# A minibinder against LAMTOR3, substitution by substitution

The target is Ragulator complex protein LAMTOR3 from Psyllidae: MIEEINKYLSEQMKKVNELYCLIITDRDGVPIIKILNEKCPETSMKQPIFLSTFSTASDQASKLGLGKNESILCIYKNYQILQVNYFPFIIRYIASHKVNTGHMYTLHDHIKPVIEELKLSIGQSIVQ

The starting design is a 63-residue minibinder: RYFVVESPKEPIPILRVTNRDKNGKIFTFDLIQKDGVPVIRDGEPHVITTLELDEEKLEEAKQ

Predicted structure:
């Protein structure tokens, strides 16, 4: 676990009102970074089936002949969930349905440099 | 067992998909489920038209 990256991401996450969780996994759904605020429904965020469903949808979206999937935003009654493919990671943002969707996309753009640092740091963490 | 992305009380979600092709062009479209089948929602006819296309142009884009 990389504490400095966690601290930075926690600070950036606080800039988006109504954002509950930021989770970074490998392609198989193994958590690398999990940042949860106190409002995050804990059991909701840990289901492997939840990640598999998004991965399946992303693969299907890439088969539509319109390029490769970069992200899927799910809009539910009580939540918005943004999943982004950022090779070799999958990044998931989970928020209240009231969240400003544009702020989530902006947050993602701002943290890209830190995600690149994570790539350099994680060779041993992924080999599990 | 329960499914985080779906509330037990909610219908199937709206999925907003963003793709990028090899040339860097961005495609954004919404999928909804109707009778268990994902369909593209009204409001982005340009994207829908592109999806229903012309296999020849898709092959050119892959190169």
């Amino acid at each position: 676990m990389i504490e400095e990256i966690n601290k930075y991401l926690s600070e950036q996450m606080k800039k988006v009102n109504e954002l509950y969780c930021l989770i970074i996994t490998d392609r198989d759904g193994v958590p690398i970074i999990k940042i949860l605020n106190e409002k995050c429904p804990e059991t909701s965020m840990k289901q492997p089936i939840f990640l598999s469903t998004f991965s399946t949808a992303s693969d299907q979206a890439s088969k539509l002949g319109l390029g490769k999937n970069e992200s899927i935003l799910c809009i539910y009654k009580n939540y918005q969930i943004l999943q982004v493919n950022y090779f070799p990671f999958i990044i998931r943002y989970i928020a209240s349905h009231k969240v400003n969707t544009g702020h989530m996309y902006t947050l993602h753009d701002h943290i890209k440099p830190v995600i690149e640092e994570l790539k350099l740091s994680i060779g041993q963490s992924i080999v599990q | 067992r329960y499914f985080v992305v779906e509330s037990p009380k909610e219908p199937i979600p709206i999925l907003r998909v963003t793709n990028r092709d090899k040339n860097g062009k961005i495609f954004t479209f919404d999928l909804i489920q109707k009778d268990g089948v994902p369909v593209i929602r009204d409001g982005e006819p340009h994207v829908i038209t592109t999806l229903e296309l012309d296999e020849e142009k898709l092959e050119e884009a892959k190169q």

The target site combines a helical face, running from Ile49 to Leu64, with a strand running from Lys68 to Ile75. A loop carrying Leu66 joins the two, and another carrying Tyr76 and Lys77 follows the strand.

All structures and changes in binding described here are computed, not measured. Each trial modifies the best design so far, called the reference, and is compared with it.

## The binder's first strand and adjoining loop

Problem 1. What does E6K, a charge reversal in the binder's first strand, do?

Solution. It scores about level with the starting design, which remains the reference. Neither version can be placed reliably on the target, so there are no contacts to interpret.

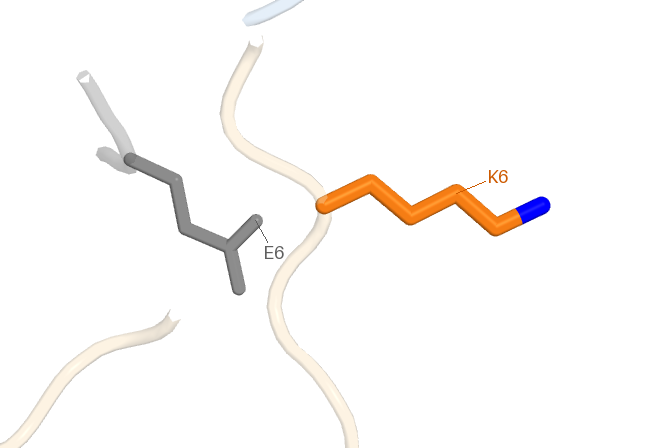
E6K is shown with the old binder laid onto the new pose, the old side chain gray and the new one orange; target residues, blue in other close-ups, are too distant to be drawn. The close-ups each come from a single predicted structure, whose polar contacts are dashed; the discussion ignores those that don't recur across predictions.

Problem 2. How does F3M in the first strand fare together with E10N in the following loop?

Solution. The pair is favored by the calculation, and both substitutions are carried forward. The binder now adopts a defined pose, although neither Met3 nor Asn10 touches the target consistently. Their contacts do not explain the gain, and neither can be credited alone.

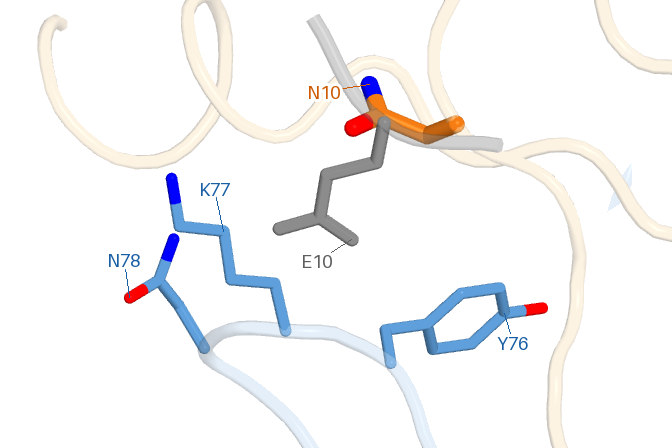
E10N is shown with target Tyr76, Lys77 and Asn78.

## Around the end of the target's strand

Problem 3. What follows from P13E in the binder's second strand?

Solution. The design scores far above the reference and replaces it. Binder Pro13 only grazes target Ile75, whereas Glu13 forms a backbone-to-backbone hydrogen bond with it and rests against target Tyr76 and Lys77. Proline lacks an amide hydrogen and restricts the backbone, so removing it plausibly lets the strands pair better.

The whole binder also shifts. Its Arg1 gains a hydrogen bond to the backbone of target Leu64 and contact with Leu66, and its Met3 reaches target Ala57. Binder Arg16, His46 and Ile48 give up some packing.

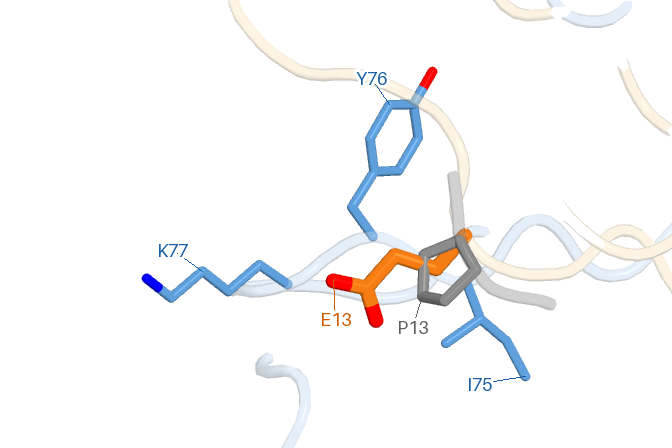
P13E is shown with target Ile75, Tyr76 and Lys77.

Problem 4. Does N10E, restoring the binder loop's original glutamate, matter?

Solution. It is predicted to be harmless but no improvement, so Asn10 stays. Both residues lie against target Tyr76. Glutamate adds a hydrogen bond to target Asn78, but an extra bond need not pay, perhaps because water already satisfies these polar groups.

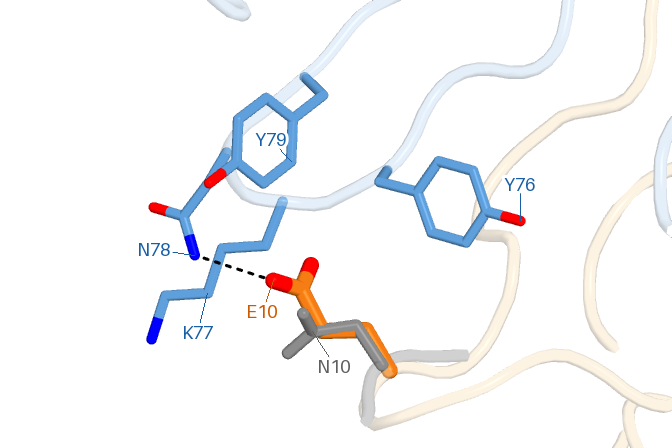
N10E is shown beside target Tyr76, Lys77, Asn78 and Tyr79.

Problem 5. What happens with E13W in the second strand plus F29V in the third?

Solution. The calculation strongly disfavors the pair, and it is dropped. Binder Trp13 keeps the contacts that glutamate makes. Binder Phe29, however, nestles against target Leu64 and Leu66, which the smaller valine hardly reaches. The pose moves, and binder Arg1 and Met3 lose contacts with those leucines. Poorer hydrophobic coverage is a likely cause, though neither substitution is tested alone.

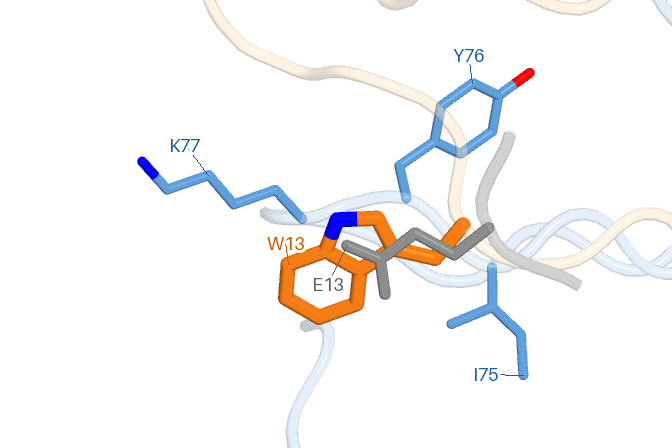
E13W is shown with target Ile75, Tyr76 and Lys77.

## The helical face and the paired strands

Problem 6. How does the binder's N-terminus respond to R1F?

Solution. The substitution is predicted to be very harmful, and Arg1 is retained. Arginine lies along target Leu64 and Leu66 and hydrogen-bonds to the Leu64 backbone. Phenylalanine, whose side chain cannot donate that bond, sits against target Gln60 instead. Binder Met3 and Ser7 also lose contacts with the helical face, suggesting that arginine helps seat the first strand.

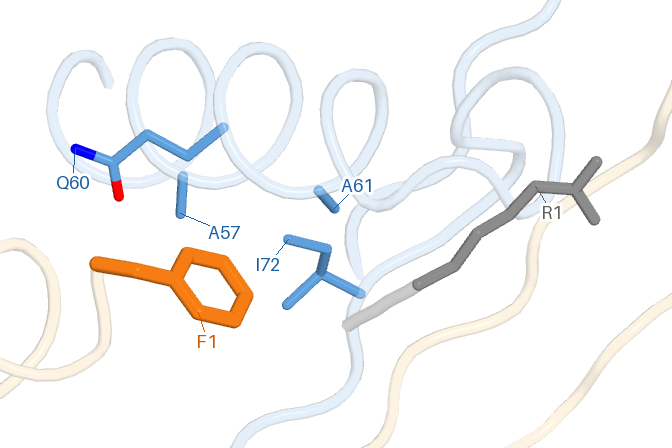
R1F is shown with target Ala57, Gln60, Ala61 and Ile72, the old binder laid onto the new pose.

Problem 7. What comes of combining R16L in the second strand with L53Y in a later loop?

Solution. This design scores far below the reference and is set aside. Binder Leu16 preserves the backbone hydrogen bond to target Leu73. Binder position 53 trades a glancing contact with target Leu66 for packing against target Tyr105. The pose shifts, and binder Arg1 and Met3 again lose contacts around target Leu64. Either substitution could be responsible.

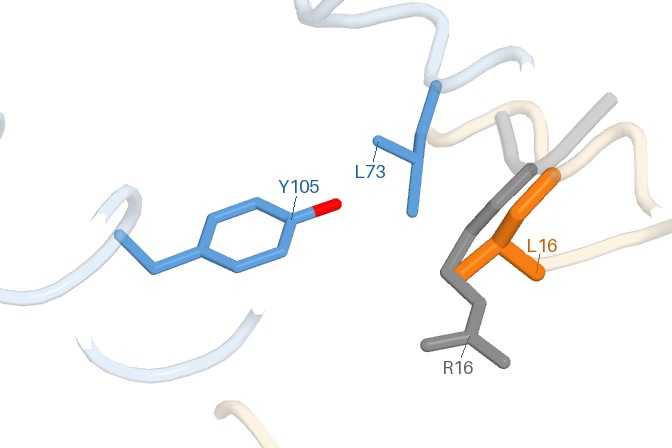
R16L is shown with target Leu73 and Tyr105.

Problem 8. What does M3F, returning phenylalanine to the first strand, do?

Solution. It is predicted to be helpful and gives the new reference. Binder Met3 touches target Ala57, Gln60, Ala61 and Leu64, and Phe3 keeps all but Ala57. A rigid, hydrophobic ring may fit this helical surface better than a flexible chain.

Elsewhere, binder Val5, Arg16 and Lys62 gain packing against target Thr53, Leu73 and Leu66, respectively. Binder Ser7 leaves target Thr53, and binder Arg1 loses its hydrogen bond and its contact with target Leu66, so that bond appears dispensable here.

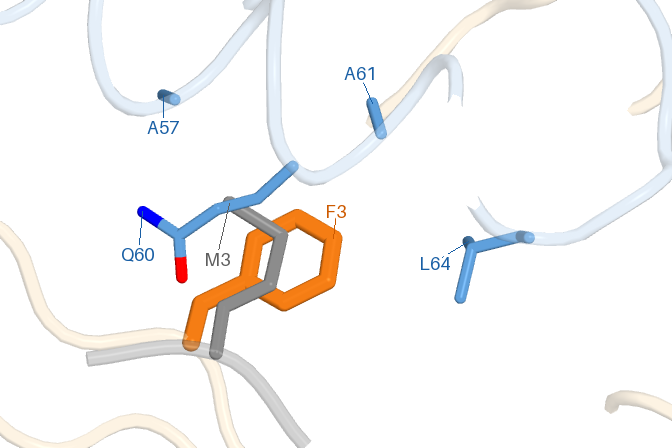
M3F is shown with target Ala57, Gln60, Ala61 and Leu64.

Problem 9. How does V5L, further along the same strand, compare?

Solution. It scores below the reference, so Val5 stays. Valine sits against target Thr53 and Ala57, while leucine touches Thr56 and Ala57. New contacts from the binder's second strand do not compensate. Short, beta-branched valine may suit this strand and its closeness to the helix better.

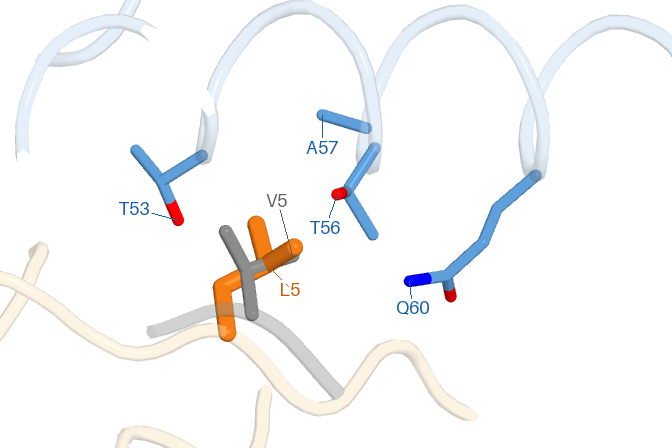
V5L is shown with target Thr53, Thr56, Ala57 and Gln60.

Problem 10. What if V5L comes with I14T in the second strand?

Solution. The combination is heavily disfavored and is not kept. Binder Thr14 preserves isoleucine's backbone bond and packing with target Ile75, though it offers less hydrophobic surface. Binder Leu5 leaves target Ala57 for Phe54, still touching Thr53, and its backbone bonds to target Tyr76. Binder Arg1 and Phe3 lose target Leu64, and binder Val4 loses its backbone bond to target Gln60. The larger penalty suggests that I14T adds harm, at least alongside Leu5.

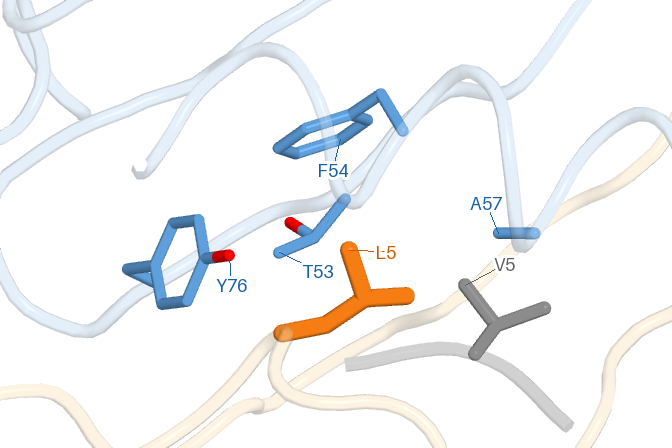
V5L is shown with target Thr53, Phe54, Ala57 and Tyr76, the old binder laid onto the new pose.

Problem 11. What is the effect of R16Q alone in the second strand?

Solution. It scores far below the reference, and arginine is kept. Binder Arg16 both bonds to the backbone of target Leu73 and packs against that residue. With glutamine, no reliable pose emerges. Since glutamine could make the same backbone bond, arginine's length or charge probably matters.

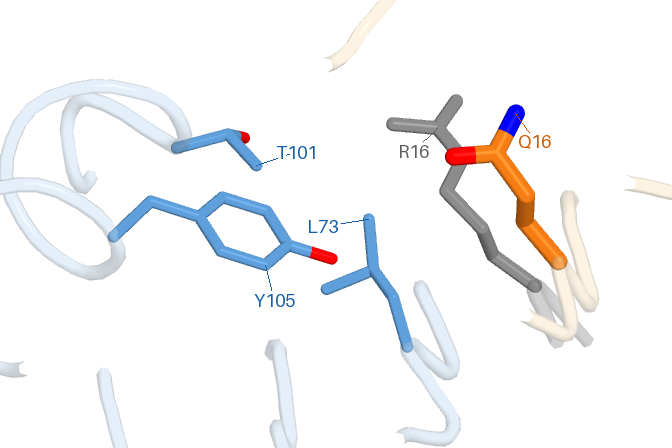
R16Q is shown with target Leu73, Thr101 and Tyr105.

## From the N-terminus to the loop near target Tyr76

Problem 12. How does V5L behave alongside the loop substitution N10E?

Solution. The pair is predicted to be neutral, leaving the reference unchanged. Binder Leu5 keeps target Thr53 and Ala57 and adds Thr56. Binder Asn10 only skims target Tyr76 and Tyr79, whereas Glu10 packs against Tyr76 and hydrogen-bonds to Asn78 and the Lys77 backbone. These contacts may offset leucine's cost, which evidently depends on context.

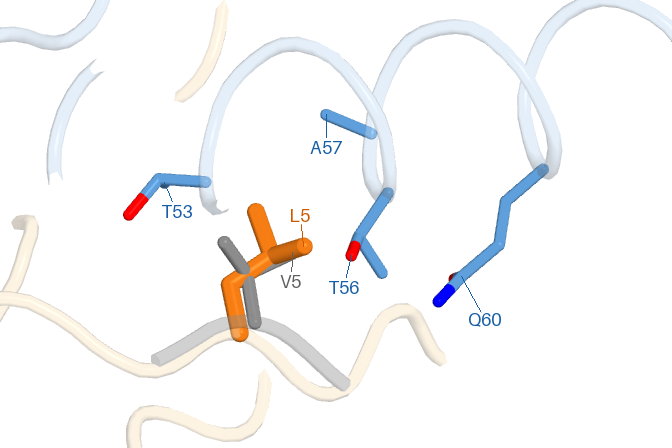
V5L is shown among target Thr53, Thr56, Ala57 and Gln60.

Problem 13. What do two aromatic substitutions, R1Y at the terminus and P11F in the loop, bring?

Solution. They are disfavored by the calculation and discarded. Binder Tyr1 touches target Leu64 as arginine does, and binder Phe11, like proline, merely brushes target Tyr76. These similar contacts neither explain the decline nor assign it to one substitution.

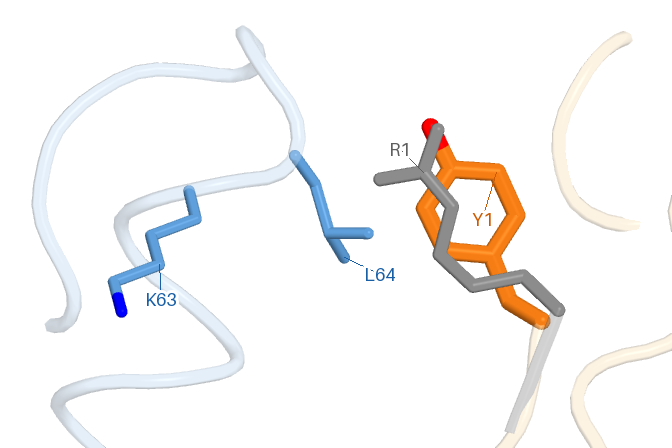
R1Y is shown with target Lys63 and Leu64.

Problem 14. What does N10E do alone, now that the binder carries Phe3?

Solution. It scores about the same as the reference, which stands. Asparagine's faint contacts give way to packing with target Tyr76 and Asn78 and hydrogen bonds to Asn78 and the Lys77 backbone. The cost of stripping water from a charged group may cancel their benefit.

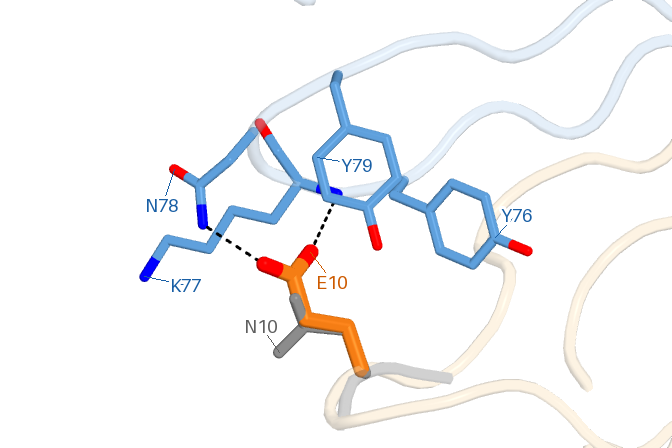
N10E is shown with target Tyr76, Lys77, Asn78 and Tyr79.

## The binder's fourth strand

Problem 15. What happens when H46A shortens a side chain in this strand?

Solution. The substitution is predicted to be harmless, without a gain, and is not adopted. Binder His46 scarcely reaches target Ile49, and alanine makes no lasting contact, so the histidine ring seems to contribute little.

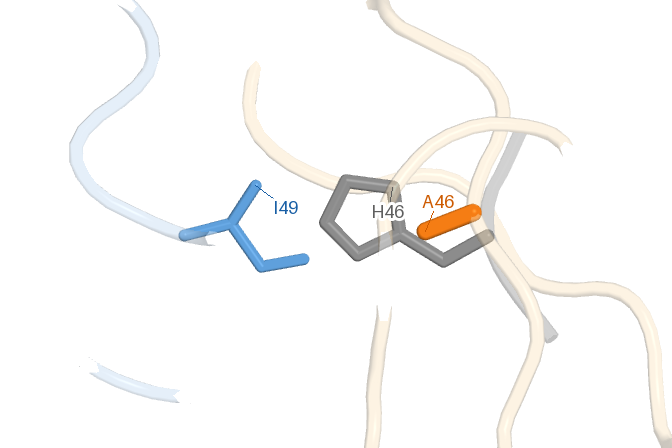
H46A is shown with target Ile49.

Problem 16. What happens when H46R lengthens it?

Solution. The calculation strongly disfavors it, and His46 stays. Binder Arg46 grazes target Leu64 and Leu66 instead of Ile49, and the pose changes. Binder Val4 and Val5 gain helix contacts, but Arg1 loses target Leu64 and Phe3 loses target Gln60 and Ala61. Because alanine is tolerated, arginine's reach or charge is a likelier cause than the loss of histidine.

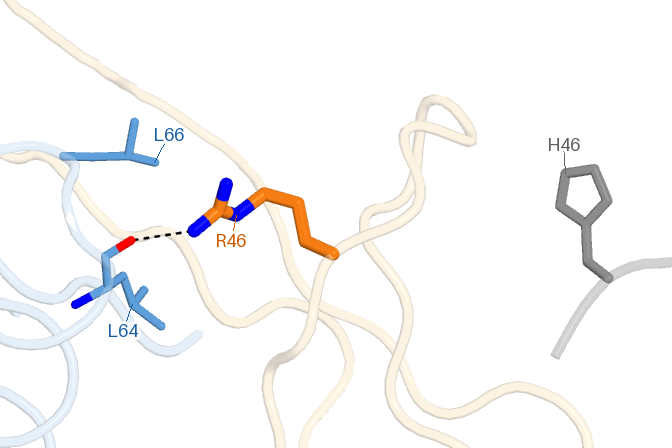
H46R is shown with target Leu64 and Leu66, the old binder laid onto the new pose.

## The whole interface

The best design overall comes from trial 8: RYFVVESPKNPIEILRVTNRDKNGKIFTFDLIQKDGVPVIRDGEPHVITTLELDEEKLEEAKQ

It differs from the start by E10N and P13E, scores far above it, and has a confidently predicted interface.

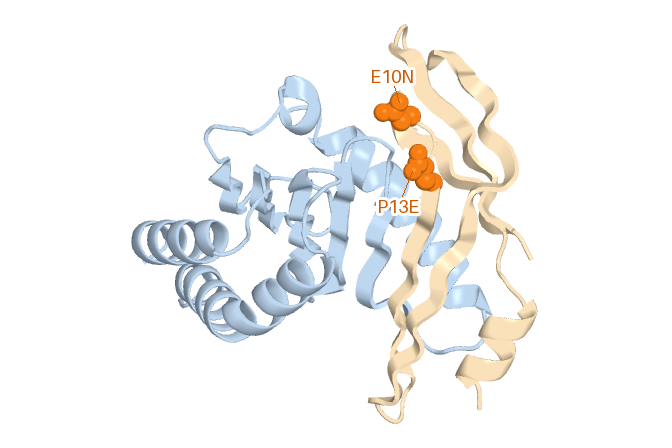
The final complex is shown with the target pale blue, the binder pale orange and the side chains that differ from the start as orange spheres.

The predictions favor a binder whose second strand, from Glu13 to Arg20, pairs with the target backbone from Ile75 to Lys68. Glutamate is much preferred to proline at binder position 13, probably for its backbone. Position 16 does best with long, charged arginine, and position 14 appears to prefer hydrophobic isoleucine.

On the helical face, the predictions favor an aromatic ring at binder position 3 and compact valine at 5, with leucine tolerated there only alongside Glu10. They also favor keeping binder Arg1, and probably the large hydrophobic Phe29, against target Leu64. Binder position 10 accepts asparagine or glutamate in the settled pose, and position 46 accepts histidine or alanine.

The calculation argues against phenylalanine at binder position 1, glutamine at 16 and arginine at 46. More broadly, it disfavors changes that draw binder position 3 off the target helix, even when new contacts form elsewhere.